User: A largely helical surface near the C-terminus of bacterial small ribosomal subunit protein bS16, together with its flanking loops, is covered by a designed nanobody.

Target sequence: MATKIRLARAGAKKKPFYQIIVADVRSRRDGRFIENVGTYDPNQNPAAVKFEEAKTLEWLGKGAQPTDTVKQILKKAGIWEKFVAKSV

Starting nanobody: QWQLVESGGGLVQAGGSLRLSCTASGFTVSTTDVGWYRQTAGNEREWVAFIYSDGLLTYADSVKGRFTISRDNAKNTVYLQMNSLKPEDTAVYYCAAVETSYAGGLRARVYWGQGTPVTVSS

Structure prediction before any mutation:
């Protein structure tokens, strides 16, 4: 199953808040998803990020493909670098 | 073939400084995600610092403010400047380069150097 890790918009118009979700690549952006692995709140300074780290690393290890935006968030959170360390 | 050679390790007193070098062949450091990891006996390799091809720099909390990663594209070399060294920084330091592929899902292949030992004495 081809999967992505992407942001799903939540919150009010002009005040974005995001869930970080794992979804099938065939799923619509506003449709079903497989799992929530965190939140991203860009309204805070610095922006607030919460990841369920173990779940996130597991999905990356299964080949889930983060969007460019999620990849940048993963790098700043140090999770991408942990995924790299576990790769062969 | 991608290869990485670390140098600059050694023995240094606490509070001292060292600069590690990672010279690459087979690829260009300016277009590749390259980082430093460290390892003590019986433990997994620990991320230290990363320089991404787009210029983003990331640091583990334990080294922020003390270590600086940089690159010299003319020498195809990535550096780790280590200041204010502590005994807990004692480890073998490894350079790593990441080759990612998205065909059939995300895969990362990591090329490691041989490591350069660093000992920080009290």
């Amino acid at each position: 199953m081809a999967t992505k890790i992407r942001l799903a918009r939540a919150g009010a118009k002009k005040k974005p808040f995001y869930q970080i979700i794992v979804a099938d690549v065939r799923s619509r952006r506003d449709g079903r998803f497989i799992e929530n692995v965190g939140t991203y709140d860009p309204n805070q300074n610095p922006a607030a990020v919460k990841f369920e780290e173990a779940k996130t690393l597991e999905w990356l290890g299964k080949g889930a493909q983060p969007t460019d935006t999620v990849k940048q968030i993963l790098k700043k959170a140090g999770i991408w670098e942990k995924f790299v360390a576990k790769s062969v | 073939q991608w290869q990485l050679v670390e140098s600059g390790g050694g023995l240094v007193q606490a509070g001292g400084s060292l600069r590690l070098s990672c010279t690459a062949s087979g690829f260009t450091v300016s277009t590749t995600d390259v980082g430093w990891y460290r390892q003590t006996a019986g433990n997994e390799r620990e991320w230290v610092a990363f320089i991404y091809s787009d210029g983003l720099l990331t640091y583990a909390d334990s080294v922020k403010g003390r270590f600086t990663i940089s690159r010299d594209n003319a020498k195809n070399t990535v550096y780790l400047q280590m200041n204010s060294l502590k005994p807990e920084d004692t480890a073998v330091y490894y350079c790593a380069a990441v080759e990612t592929s998205y065909a059939g899902g995300l895969r990362a292949r990591v090329y490691w150097g041989q490591g350069t030992p660093v000992t920080v004495s009290s």

How do the two meet?

Model: The binder's CDR2 faces target Q72, K75, W80, E81 and V84. CDR3 reaches from the target loop at G63 across F83 and V84 to the tail, and framework residues add contacts around target E81. Numbering is sequential along each chain. Binding is assessed by computer, so structures and outcomes alike are predictions, not measurements.

User: Is there any predicted binding penalty from changing the binder's L to T at position 106 and V to E at position 110?

Model: Yes, a large one, so the starting design remains the parent. Binder L106 rests against target G63, W80 and F83, and binder V110 against target V84. Both also make backbone hydrogen bonds. The variant has no reliable pose, but placing polar groups at two hydrophobic contacts is a plausible cause.

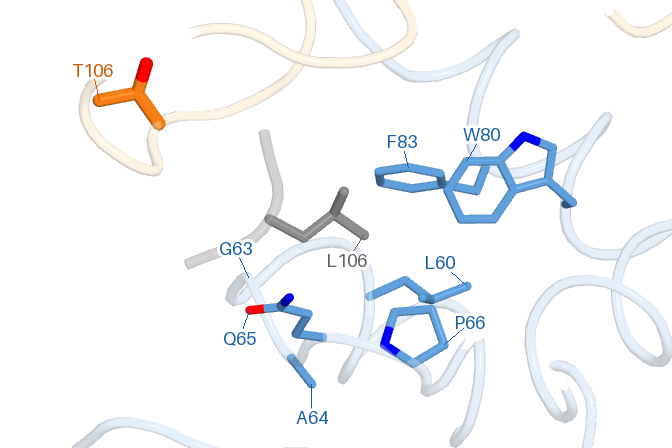
L to T at position 106 is overlaid on the parent's pose, with the old side chain gray, the new one orange, and target residues including G63, W80 and F83 blue. Each close-up shows one of several predicted models, with close polar atoms joined by dashes; the text goes by what most predictions agree on, which may be fewer bonds.

User: Up, down or flat: where does predicted binding go with T to R at position 58 and V to Y at position 98?

Model: Down, sharply, and neither is kept. Binder T58 hydrogen-bonds to target E81, while binder V98 touches target V84. The variant cannot be placed with confidence. Both replacements are much bulkier, so either might crowd the interface.

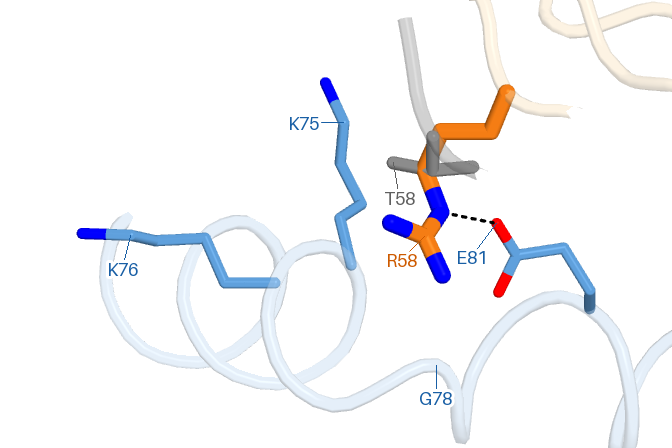
T to R at position 58 is shown with target K75, K76, G78 and E81.

User: Where does the variant with V to T at position 98 and V to I at position 110 stand relative to the parent?

Model: Far behind in predicted binding, so it is dropped. Both binder valines lie against target V84, and the variant has no dependable pose. These modest substitutions suggest that the area is sensitive to polarity or shape, though their effects cannot be separated.

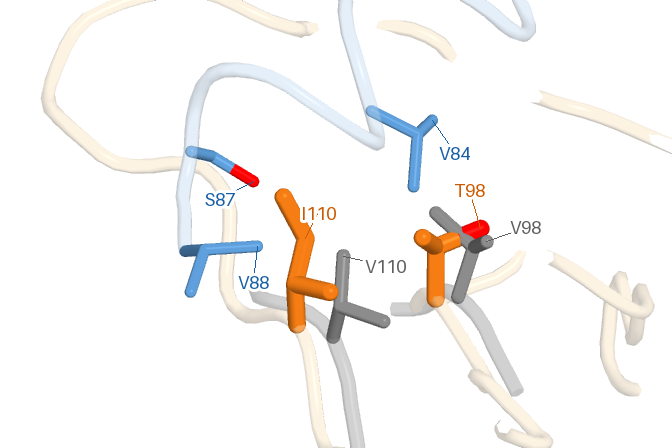
V to T at position 98 and V to I at position 110 appear with target V84, S87 and V88.

User: Is predicted binding increased, decreased or unchanged by R to I at position 109?

Model: Increased, and this variant becomes the parent. Arginine and isoleucine at this CDR3 position both only graze target V88, so the contacts do not explain the gain.

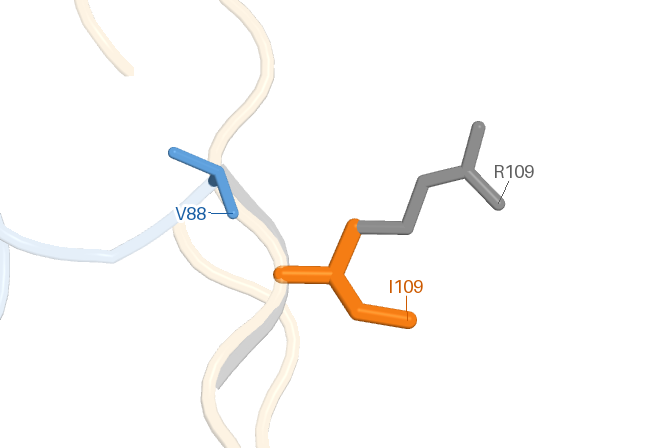
R to I at position 109 is shown with target V88.

User: Is any binding penalty expected from Y to W at position 52 and L to Q at position 106?

Model: Yes, a heavy one, and the parent stays. Binder W52 keeps the tyrosine's contacts with target K75, W80 and E81. Binder Q106, however, loses the leucine's packing and its backbone bond to target G63, and merely skims target Q65, P66, D68 and K71. Binder Y102 also loses its bond to target K71, and binder A108 leaves target F83. This suggests that glutamine suits the aromatic patch poorly, although it is not tested alone.

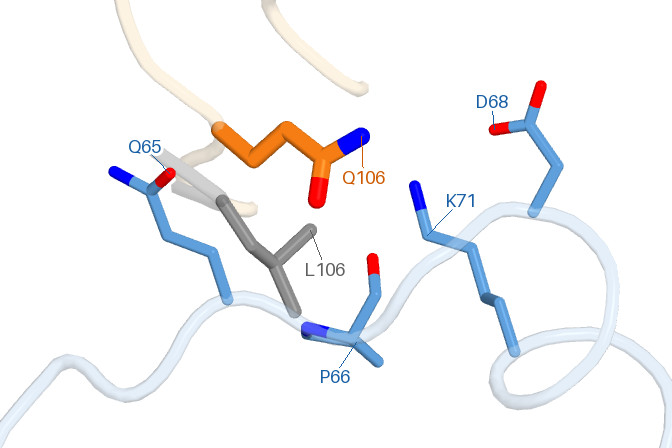
L to Q at position 106 appears with target Q65, P66, D68 and K71, with the parent overlaid on the variant's pose.

User: Does modelled binding go up, down or stay flat with F to R at position 50 and V to W at position 110?

Model: Far down, so both are discarded. Binder F50 lies against target E81 and V84, and binder V110 also meets that valine. No trustworthy pose emerges. Lost aromatic packing or the bulk of tryptophan could be responsible.

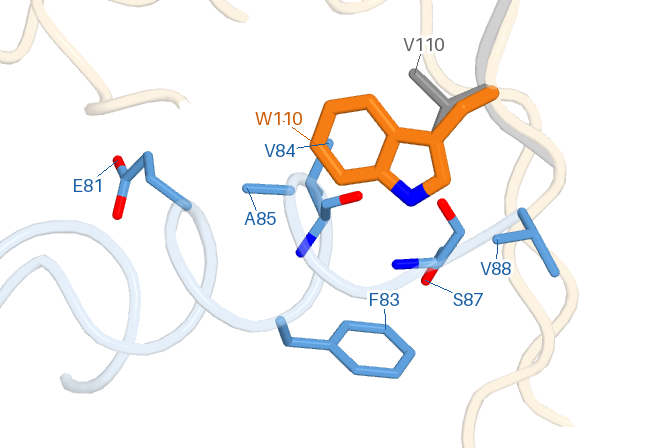
V to W at position 110 is overlaid on the parent's pose near target F83, V84, A85 and S87.

User: How does the variant with E to K at position 99 and T to Y at position 100 compare with the parent?

Model: It is ahead in predicted binding and becomes the new parent. Binder T100 hardly reaches target W80, whereas tyrosine packs against it and adds a hydrogen bond, although binder Y102 loses its bond to target K71. Binder position 99 makes no lasting contact either way. The aromatic contact is an appealing explanation, but the charge reversal may contribute.

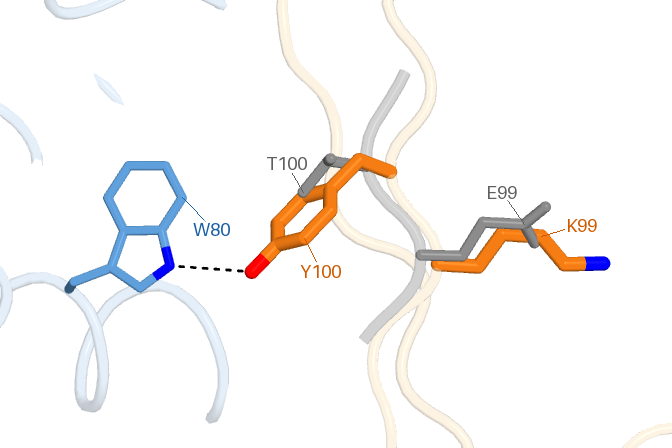
E to K at position 99 and T to Y at position 100 appear with target W80.

User: Classify the predicted effect on binding of V to I at position 98 and R to M at position 107.

Model: Greatly decreased, so neither carries forward. Binder I98 still touches target V84, and binder position 107 has no stable contact before or after. Binder F50, though, loses its packing against target V84. The larger isoleucine might disturb that shared contact, or methionine might alter the loop.

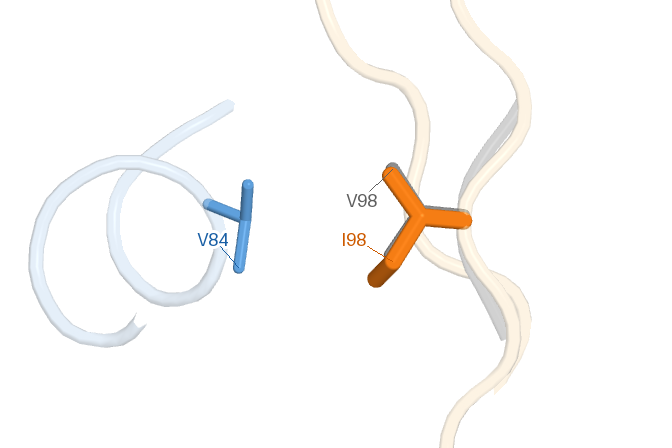
V to I at position 98 is shown with target V84.

User: Any predicted binding penalty from Y to Q at position 52?

Model: Yes, a large one, and tyrosine stays. Its ring spans target K75, W80 and E81, with a hydrogen bond to the last. Glutamine touches and bonds to target K75 alone. Binder F50 also loses target V84, and binder L56 and T58 lose their packing against target K75. The ring therefore seems to help seat much of CDR2.

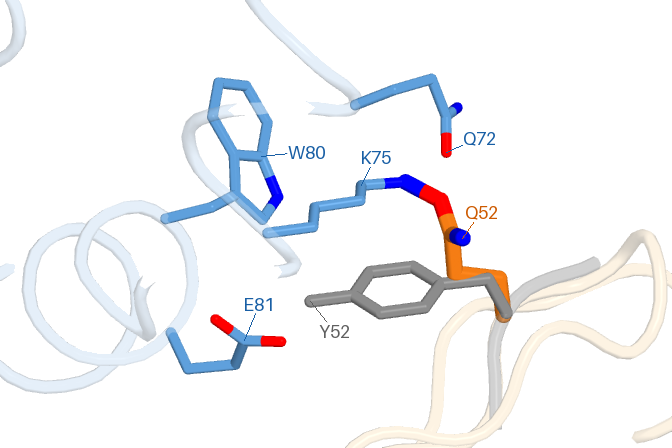
Y to Q at position 52 is shown with target Q72, K75, W80 and E81.

User: Up, down or flat for G to Q at position 105 and V to Y at position 110?

Model: Predicted binding is steeply down, and the parent is retained. Binder G105 only brushes target G63, while binder V110 sits against target V84. With no convincing pose for the variant, the cause is uncertain: the loop may need glycine's flexibility, or tyrosine may be too large.

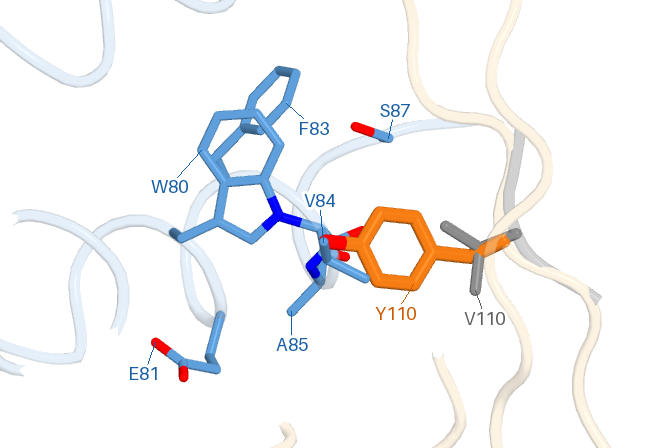
V to Y at position 110 is overlaid on the parent's pose near target F83, V84, A85 and S87.

User: Where does L to I at position 56 leave the variant relative to the parent?

Model: Behind in predicted binding, so leucine stays. It packs against target K75, whereas isoleucine only grazes target Q72. The two are equal in size, so branching closer to the backbone probably fits the lysine less well.

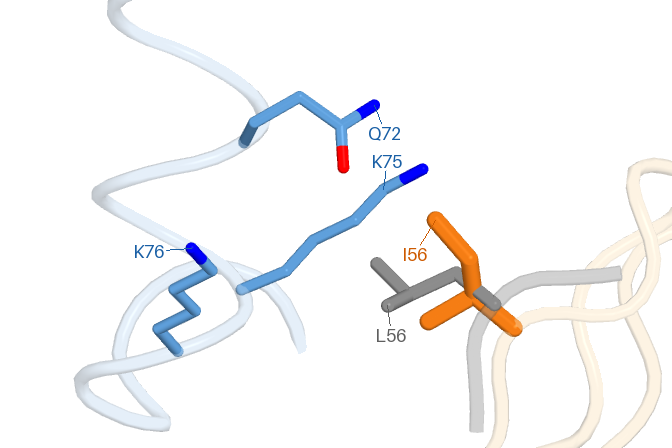
L to I at position 56 is shown with target Q72, K75 and K76.

User: Is expected binding increased, decreased or unchanged with L to F at position 56 and Y to T at position 100?

Model: Strongly decreased, and the variant is set aside. It replaces both the leucine against target K75 and the tyrosine against target W80. Its pose is unresolved, and either change could matter.

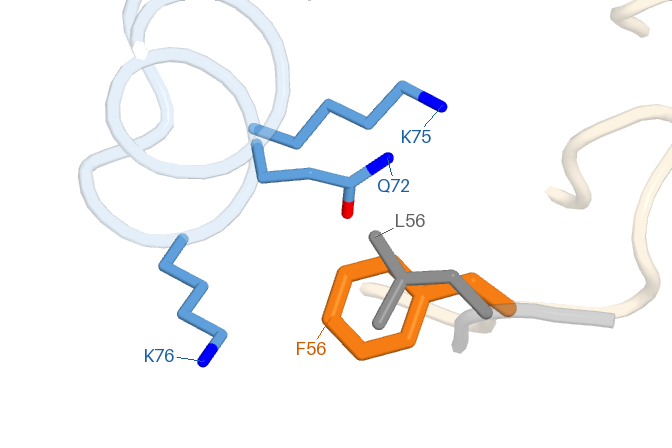
L to F at position 56 is shown with target Q72, K75 and K76.

User: Do F to K at position 50 and Y to N at position 102 carry a predicted binding penalty?

Model: Yes, a severe one, so both rings stay. Binder F50 covers target E81 and V84, and binder Y102 leans on target Q65. Lysine could in principle pair with the glutamate, but no reliable pose supports that. Losing one or both broad packing surfaces may be the cost.

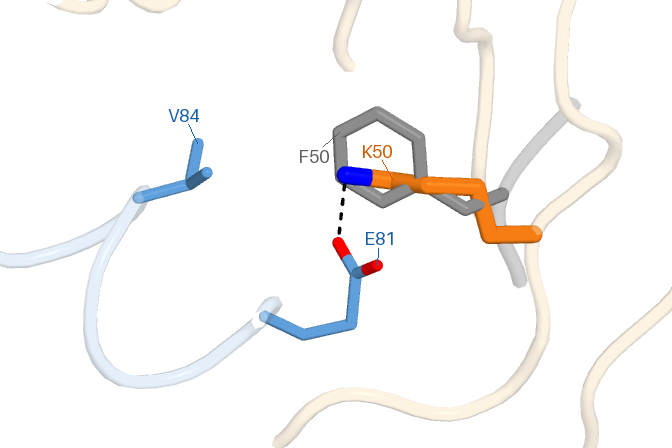
F to K at position 50 is shown with target E81 and V84.

User: Is modelled binding up, down or flat with L to R at position 56 and T to N at position 58?

Model: Down by a wide margin, and neither is kept. Binder R56 hydrogen-bonds to target Q72, and binder N58 to target E81 and the backbone of K75. Yet both positions lose their packing against that lysine, and arginine brings a like charge close to it. Those costs appear to outweigh the added bonds.

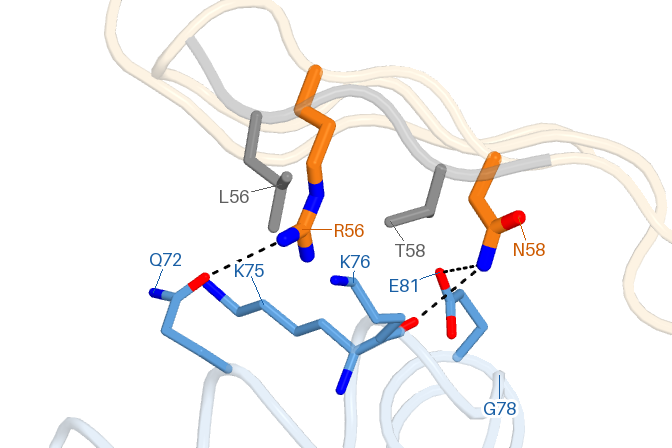
L to R at position 56 and T to N at position 58 appear with target Q72, K75 and E81.

User: Where does the variant with T to I at position 58 and V to T at position 110 stand?

Model: Ahead in predicted binding, and it becomes the parent. Binder I58 gives up the hydrogen bond to target E81 but extends its packing from target K75 to K76, plausibly using the lysines' hydrocarbon stems. Binder T110 trades packing against target V84 for a bond to its backbone. Binder W47 also gains a bond to the backbone of target G78, and binder A108 now meets target V84. Neither substitution can take sole credit.

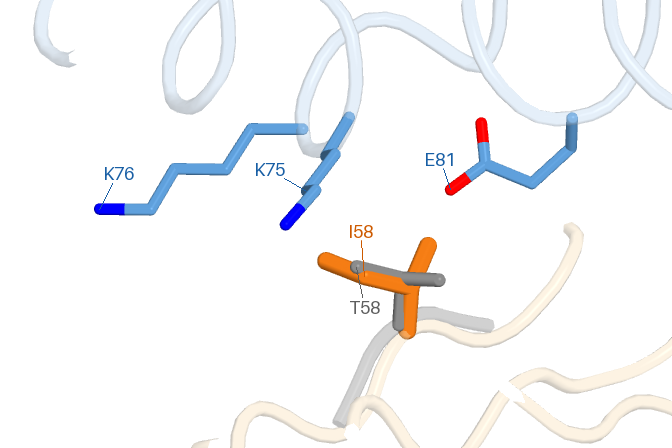
T to I at position 58 is shown with target K75, K76 and E81.

User: How would you classify the predicted effect on binding of I to T at position 58 and Y to T at position 100?

Model: Decreased, so the parent stands. Binder T58 regains its bond to target E81 but loses target K76, and binder T100 scarcely reaches target W80. Binder Y102 bonds to target K71 again, while the new contacts of binder W47 and A108 disappear. Packing seems more valuable here than the recovered bonds, though each position's share is unknown.

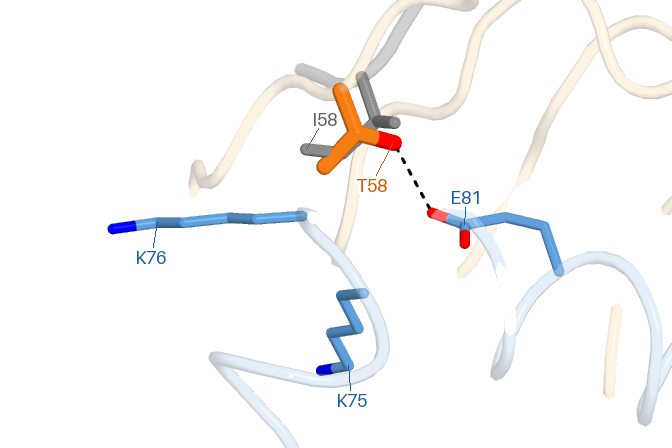
I to T at position 58 is shown with target K75, K76 and E81.

User: Which design is best overall?

Model: The one combining T to I at position 58, E to K at position 99, T to Y at position 100, R to I at position 109 and V to T at position 110. Its predicted binding is far better than the starting design's. Its interface is modelled with confidence and includes a salt bridge from binder E44 to target K86.

Final sequence: QWQLVESGGGLVQAGGSLRLSCTASGFTVSTTDVGWYRQTAGNEREWVAFIYSDGLLIYADSVKGRFTISRDNAKNTVYLQMNSLKPEDTAVYYCAAVKYSYAGGLRAITYWGQGTPVTVSS

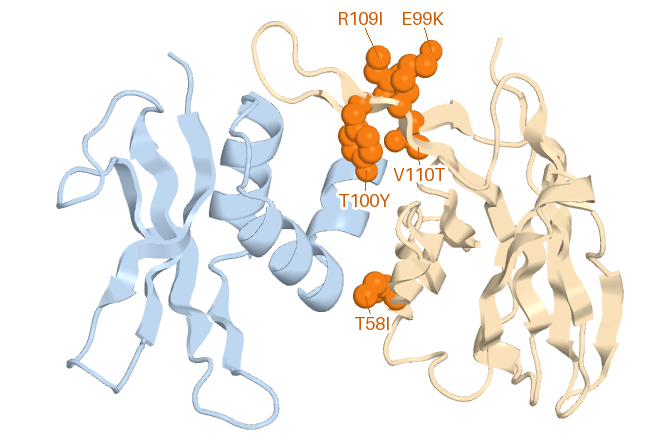
The final complex shows the target in pale blue and the binder in pale orange, with side chains that differ from the start as orange spheres.

User: What does this target want from a binder?

Model: The predictions favor close-fitting hydrophobic and aromatic cover over target W80, F83 and V84, supplied by binder F50, V98, Y100, L106 and A108. Against target K75 and K76 they favor aliphatic side chains, with leucine at binder position 56 and isoleucine at 58. Binder Y52 links these areas and hydrogen-bonds to target E81, supported by framework Y37 and W47. A small threonine suits binder position 110, where it can reach the target backbone.

Single substitutions support binder Y52, L56 and I109, the last without an evident contact explanation. The other preferences rest on paired substitutions or modelled contacts. With that caveat, the predictions argue against positive charge at binder positions 50, 56 and 58, polar residues at 106, bulky or acidic residues at 110, and even modest departures from valine at 98.